Interviewer: The target is the TnsA endonuclease N-terminal domain-containing protein from Moritella viscosa: MYTRNIERPSRTKNVFKFSSLKMSRIIAVESSLEFLACFHFEYSPDVLSFKSQPKGFYYKCHNKKLPYTPDFQIKRKSNNKASFVEIKPKVKASHPEFIEKFVLRIEKSESLGKDLILLTERVLSAEPYISNLKLFHRYAGFCNGQL

The starting antibody Fv, with heavy (H:) and light (L:) chains each numbered sequentially, is: VH: EVQLVQSGAEVKKPGASVKVSCKASGYTLTNSNIYWVRQAPGQGLEWIGEIFRVFGIINFNEKFKSRATLTVDTSTSTAYLELSSLRSEDTAVYYCARGLYLAYWGQGTLVTVSS VL: DIQMTQSPSSLSASVGDRVTITCKASQNVYDRLAWFQQKPGKAPKGLIYSADDLYSGVPSRFSGSGSGTDFTLTISSLQPEDFATYYCQQSLSTPLTFGQGTKVEIK

Here is the predicted structure of the unmutated complex.
Amino acid sequence: MYTRNIERPSRTKNVFKFSSLKMSRIIAVESSLEFLACFHFEYSPDVLSFKSQPKGFYYKCHNKKLPYTPDFQIKRKSNNKASFVEIKPKVKASHPEFIEKFVLRIEKSESLGKDLILLTERVLSAEPYISNLKLFHRYAGFCNGQL
Amino acid sequence: EVQLVQSGAEVKKPGASVKVSCKASGYTLTNSNIYWVRQAPGQGLEWIGEIFRVFGIINFNEKFKSRATLTVDTSTSTAYLELSSLRSEDTAVYYCARGLYLAYWGQGTLVTVSS
Amino acid sequence: DIQMTQSPSSLSASVGDRVTITCKASQNVYDRLAWFQQKPGKAPKGLIYSADDLYSGVPSRFSGSGSGTDFTLTISSLQPEDFATYYCQQSLSTPLTFGQGTKVEIK
């Protein structure tokens, strides 16, 4: 359930680093929308853990095995299963080609024991909620760093 | 383990409506595809329609499109099929199922339409 | 609409026999095919998805094969609990359609 081909992104995609207290590490992501998702995972009481770039899997599409790597894997208190998360702008998520493949990815993910969740800017960019999370996060590391 | 629990059997008169519920146990329906299938006595399986919650898409078998309504209440993890203008040929066991290949089925709801 | 045709419509076999059921689609459905088992008075149960993948908990005597328009369900050694009606179903395009069913009777 691993693919090296998807893990070789464009050499210029190392854009955002999220300093997670929940995970005690820096989470590297490739887009501003994924960066917003980190705020949601960090401060959600239902999210026990999260990581970017989880191990991917193959799914079948029109008799071909295609690789897929979800953007995140999270573990939630409310669900005994781990969940995969795809982060996609709503415009791109509305394309028929994306929908066709994503439905197959959901089925394969569930066969592996994990939900696959789609998040767009409609959820991730909601104001004033996201502005409050950004402000809180800015100061959280300062308080813990005073030890 | 996923379980889908449907509402109990119903007896209706021609022209009435019926609303069958399908509650997911142990899982949420937020990203699940829900399918509705019926089986008339002694007959095969007939797809009624589907709801793709993740994309907000609802598709119907054309035969039912004018009479069927599919909804999901995510706060209760319950899907609903409402079928109006019932006829005697609508007598069947109505099933909900989820997953792209209909992996998980509810126990079925017998709807009997008789005068 | 994509028509799904099963053969045979019924069969009788002995415990231990190899049983083969075929399903033909009226047009290419790729690997978007599932097989179901239904016992009297019960809901259908998924056996095979994506043409040849077994669901968890399905005995390994069940297998699926084929692609495109011609598909096969095989029971390698029929057991008494395999008495049921079997359906194929395409999941490529709406309306989703089922085969007419194959009744398997054990003698």

Designer: Every structure and binding change here is computed, not measured.

Interviewer: H:L100H + L:D31T: good idea or bad idea for predicted binding? H:Leu100 rests against the target's Val103, Leu104 and Glu107, and L:Asp31 hydrogen-bonds to the backbone of its Asn63.

Designer: Bad idea; predicted binding drops sharply, and the complex cannot be modelled reliably. Polar histidine may suit that partly greasy helix poorly, but either mutation could be responsible.

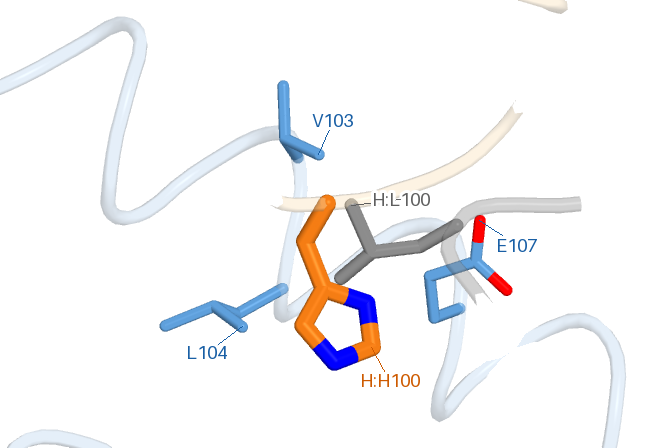
H:L100H beside target Val103, Leu104 and Glu107, with the old side chain gray, the new one orange and target residues blue. These views use one predicted model apiece and draw its polar contacts as dashes; the description keeps to bonds found in a majority of the models.

Interviewer: Is L:S50T + L:Y55E a stronger predicted binder? L:Ser50 hydrogen-bonds to target Lys60, while L:Tyr55 grazes target Glu107.

Designer: No, far weaker, with no dependable placement. Threonine's extra methyl might crowd Lys60, or the new glutamate might repel Glu107.

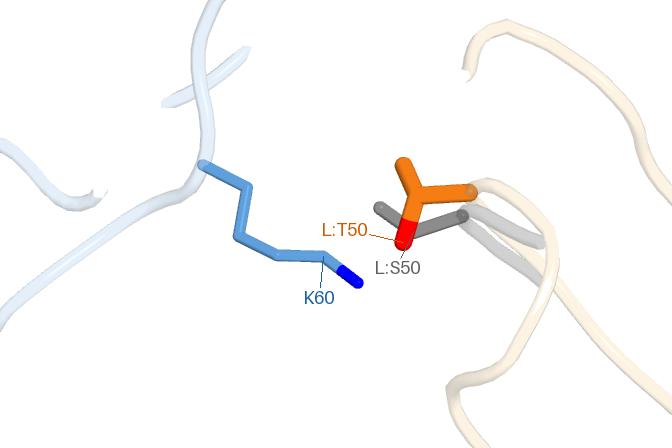
L:S50T near target Lys60, overlaid on the working design's pose.

Interviewer: Say what H:R98M + L:R32I does to the interaction. H:Arg98 forms a salt bridge with target Glu110 but sits near the like-charged Lys81. L:Arg32 leans on target Leu104.

Designer: It greatly loosens the predicted interaction, leaving the arrangement uncertain. Both mutations remove positive charge near a helix bearing glutamates, which may be the cost.

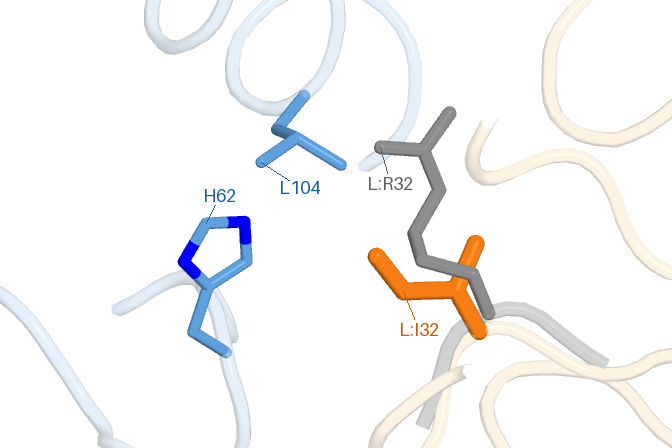
L:R32I near target His62 and Leu104, overlaid on the working design's pose.

Interviewer: Does L:R32Y alone, changing that neighbor of Leu104, bind more tightly than the working design?

Designer: No, much less tightly in the prediction, and no trustworthy structure emerges. Tyrosine could also lie against leucine, so that contact doesn't explain the loss. Arginine's charge or flexibility may matter.

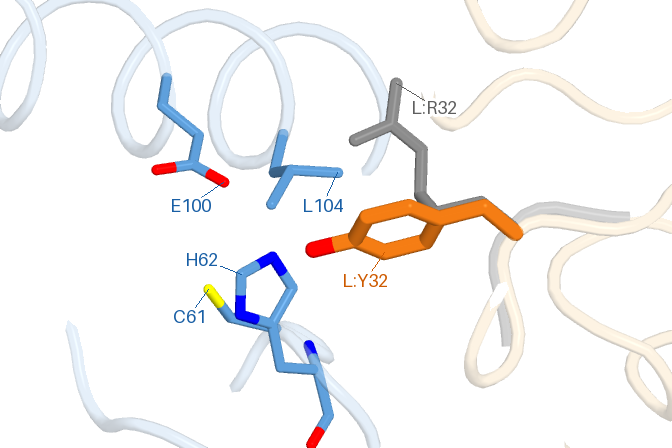
L:R32Y among target Cys61, His62, Glu100 and Leu104, overlaid on the working design's pose.

Interviewer: Where does H:Y101N + L:D53T stand relative to the working design? H:Tyr101 lies against target Glu107, and L:Asp53 forms a salt bridge with target Lys60.

Designer: Far behind in predicted binding, and its position on the target is unclear. An aromatic surface and a charge pair go together, so I can't divide the blame.

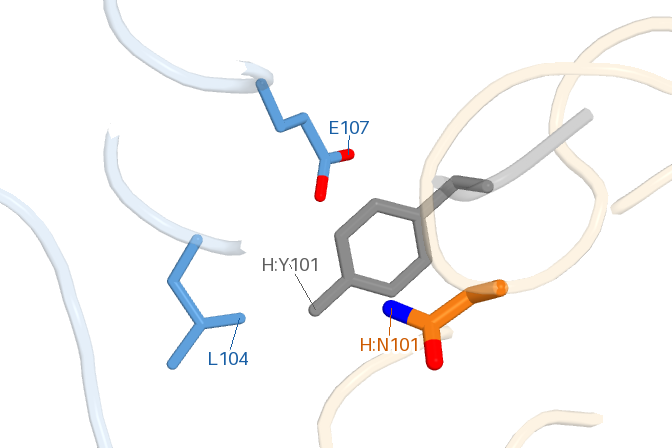
H:Y101N near target Leu104 and Glu107.

Interviewer: H:N31Q + H:R98K: good idea or bad? H:Asn31 touches target Ile117, and H:Arg98 pairs with Glu110, close to Lys81.

Designer: Good idea; predicted affinity rises, and this becomes the working design. H:Gln31 keeps Ile117, reaches target Leu118 and hydrogen-bonds to its backbone. H:Lys98 keeps the Glu110 bridge without the close approach to Lys81. Longer reach to the strand and less repulsion could both contribute.

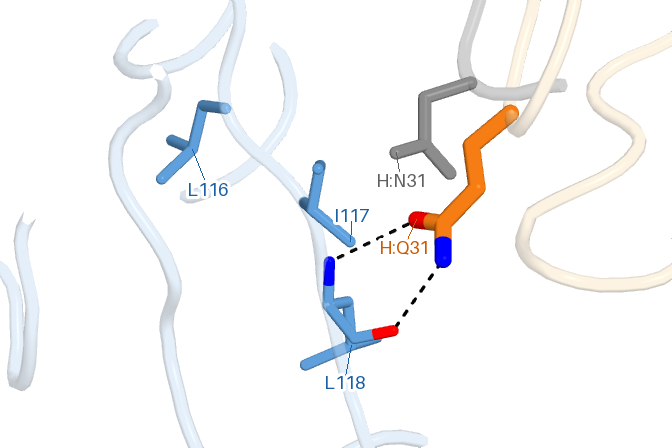
H:N31Q beside target Leu116, Ile117 and Leu118.

Interviewer: Is L:S50K a stronger binder? The serine hydrogen-bonds to target Lys60.

Designer: No, it's predicted to be far weaker, and the model can't place it with confidence. A long, positive side chain beside Lys60 probably brings crowding and repulsion where a small one fits.

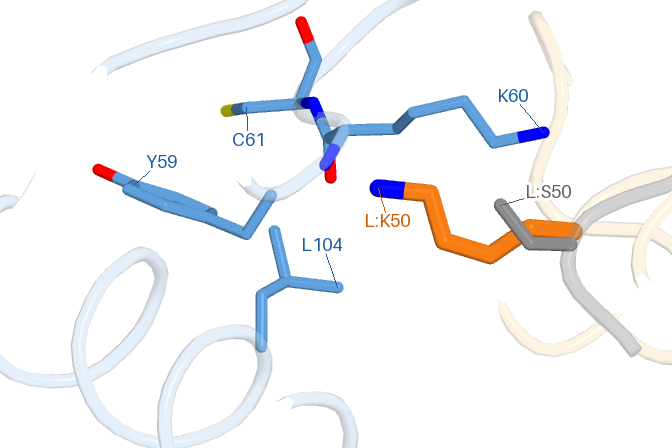
L:S50K among target Tyr59, Lys60, Cys61 and Leu104, overlaid on the working design's pose.

Interviewer: What does L:R32Y + L:L92Y do to the interaction? L:Arg32 meets target Leu104, and L:Leu92 just brushes target His62.

Designer: It loosens the predicted interaction severely, with no reliable structure to inspect. L:R32Y alone was enough for that earlier, so this says little about L:L92Y.

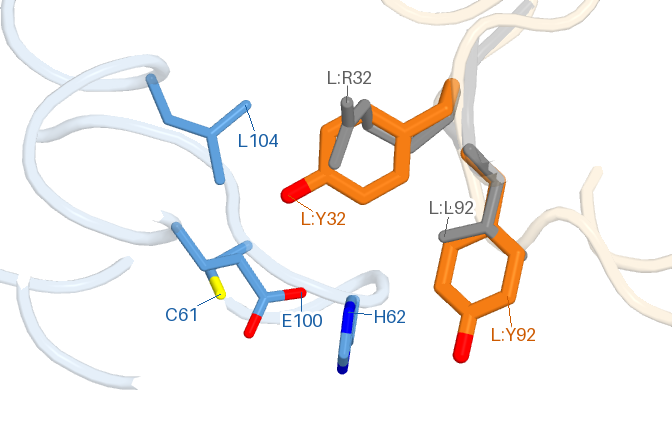
L:R32Y + L:L92Y with target Cys61, His62, Glu100 and Leu104, overlaid on the working design's pose.

Interviewer: Does H:T28D bind more tightly than the working design? H:Thr28 has no lasting contact with the target.

Designer: Yes, more tightly in the prediction, so it is carried forward. H:Asp28 forms a salt bridge with target Arg76, likely adding an anchor at the edge of the site. The heavy chain's third binding loop also resettles. H:Leu100 trades Leu104 for target Ile106, and its backbone hydrogen bond moves from Glu107 to Glu110. H:Tyr101 gains a backbone bond to Glu110 too, while H:Lys98 loses its bridge there.

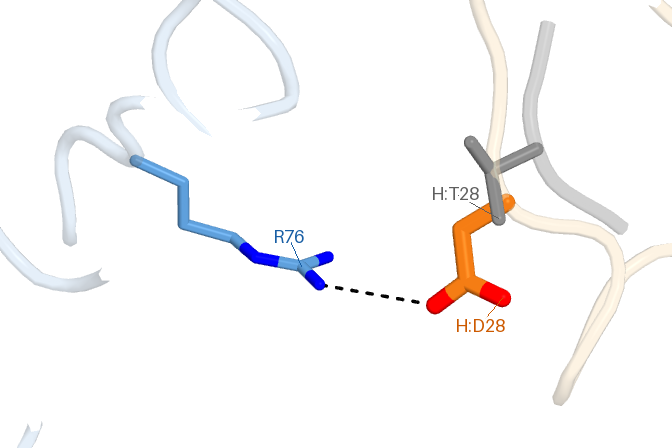
H:T28D beside target Arg76.

Interviewer: Where does L:R32Y stand against this working design? Here L:Arg32 touches Leu104 and also forms a salt bridge with target Glu107.

Designer: Far behind in predicted binding. Tyrosine contacts the target's His62 and Leu104 and hydrogen-bonds to its Glu100, but the Glu107 bridge goes and the antibody shifts. H:Asp28 loses Arg76, and H:Leu100 loses Ile106 and Glu110. The arginine seems to help position the whole interface.

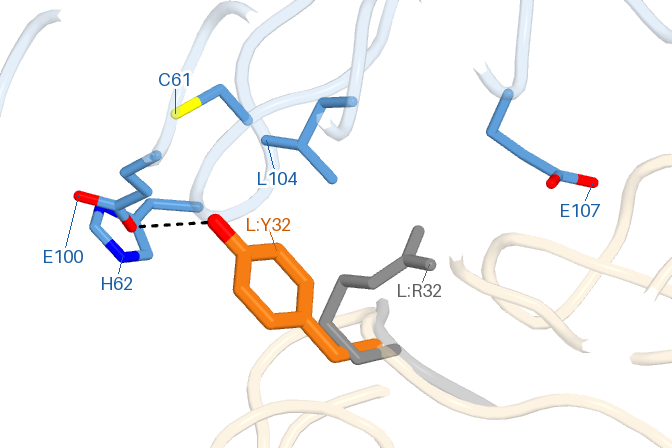
L:R32Y among target Cys61, His62, Glu100, Leu104 and Glu107.

Interviewer: H:Y101F + L:R32Y: good idea or bad? H:Tyr101 lies against target Glu110 and Ser111, with a backbone bond to Glu110, and L:Arg32 holds Leu104 and Glu107.

Designer: Bad idea; predicted binding falls steeply. H:Phe101 sits against Leu104 instead, and L:Tyr32 again bonds to Glu100. H:Lys98 regains Glu110, but the Arg76 bridge and H:Leu100's hold on Ile106 and Glu110 disappear. This resembles L:R32Y alone, so phenylalanine's own effect is unclear.

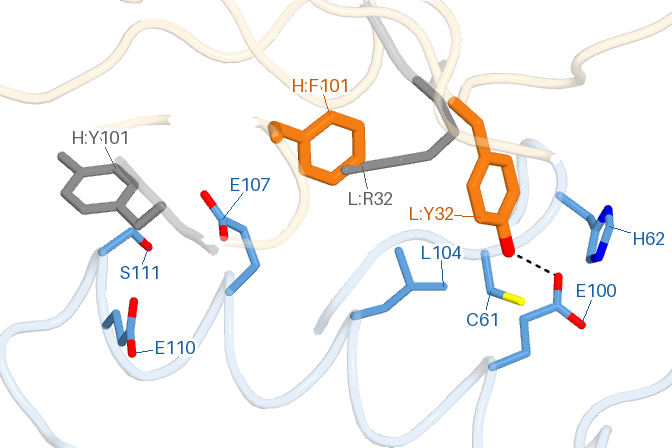
H:Y101F + L:R32Y with target Cys61, His62, Glu100, Leu104, Glu107, Glu110 and Ser111.

Interviewer: Is L:Y49T a stronger binder? This framework tyrosine lies against target Glu107 and Ser111 and hydrogen-bonds to Ser111.

Designer: No, a much weaker one by prediction. Threonine keeps Glu107 but appears too short to reach Ser111. Other contacts form, including L:Asp53 with target Lys108 and H:Lys98 with Glu110. They apparently don't compensate, as the Arg76 bridge and H:Leu100's contacts with Ile106 and Glu110 are lost.

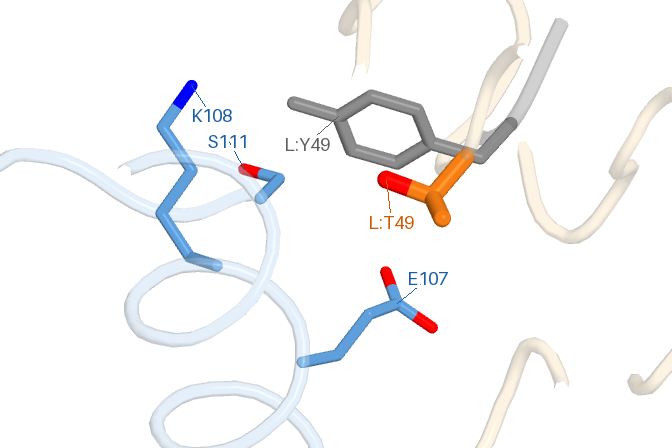
L:Y49T near target Glu107, Lys108 and Ser111.

Interviewer: Say what H:L100K does to the interaction. The leucine nestles against the target's Val103, Ile106 and Glu107, with its backbone bonded to Glu110.

Designer: It loosens the predicted interaction, though less drastically. Lysine keeps Val103 and Glu107 but loses Ile106 and the backbone bond, and makes no salt bridge of its own. H:Tyr101's bond to Glu110 and the Arg76 bridge also go. Despite the nearby glutamates, this spot seems to prefer a nonpolar side chain.

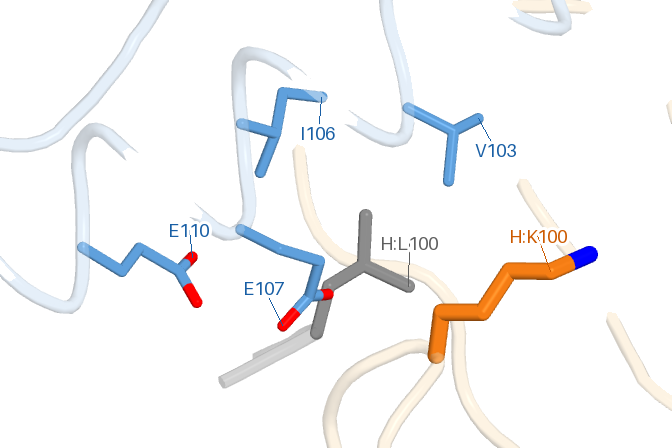
H:L100K beside target Val103, Ile106, Glu107 and Glu110.

Interviewer: Does H:K98R bind more tightly than the working design? H:Lys98 currently makes no persistent target contact.

Designer: No, far less tightly in the prediction. Arginine restores the Glu110 bridge but again approaches Lys81. H:Leu100 and H:Tyr101 lose their backbone bonds to Glu110, and H:Leu100 leaves Ile106. I infer that arginine competes with the loop's backbone for Glu110, so a residue without direct contacts can still be the better choice.

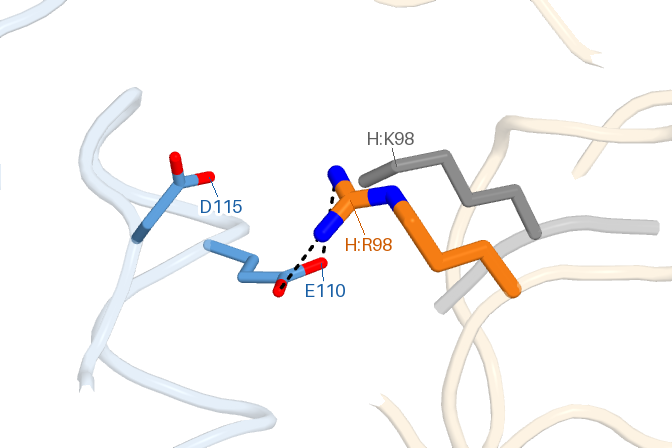
H:K98R near target Glu110 and Asp115.

Interviewer: Which design is best overall?

Designer: The one carrying H:T28D + H:N31Q + H:R98K, confidently modelled and predicted to bind far better than the start: VH: EVQLVQSGAEVKKPGASVKVSCKASGYDLTQSNIYWVRQAPGQGLEWIGEIFRVFGIINFNEKFKSRATLTVDTSTSTAYLELSSLRSEDTAVYYCAKGLYLAYWGQGTLVTVSS VL: DIQMTQSPSSLSASVGDRVTITCKASQNVYDRLAWFQQKPGKAPKGLIYSADDLYSGVPSRFSGSGSGTDFTLTISSLQPEDFATYYCQQSLSTPLTFGQGTKVEIK

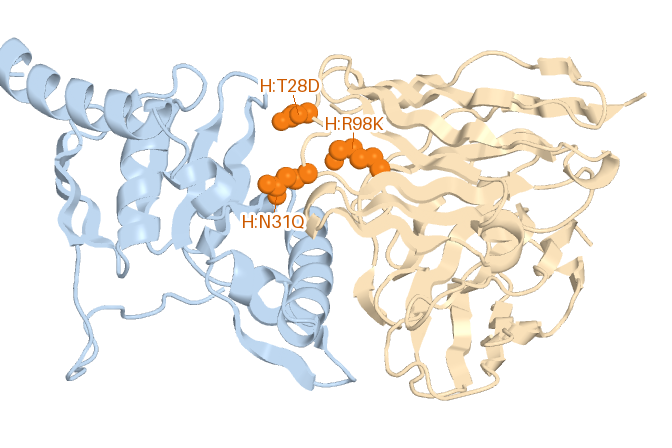
The final complex, with the target pale blue, the binder pale orange and side chains that differ from the start as orange spheres.

Interviewer: What does this target want from a binder?

Designer: The predictions favor nonpolar side chains against its helix: H:Leu100 at Val103 and Ile106, and H:Phe55, never varied, at Phe98, Ile99 and Phe102. Along the helix's polar residues, they favor L:Arg32 for Glu107, L:Tyr49 for Ser111, and the backbone of H:Leu100 and H:Tyr101 for Glu110, with lysine at H:98.

Around the edges, the favored design has H:Asp28 for Arg76, H:Gln31 reaching the Leu118 backbone, and small L:Ser50 with acidic L:Asp52 and L:Asp53 at Lys60. The predictions argue against lysine at L:50 or H:100, tyrosine at L:32, shortening L:Tyr49 and restoring H:Arg98. In these models, a new contact is a poor trade when it displaces the ones that hold the antibody in position.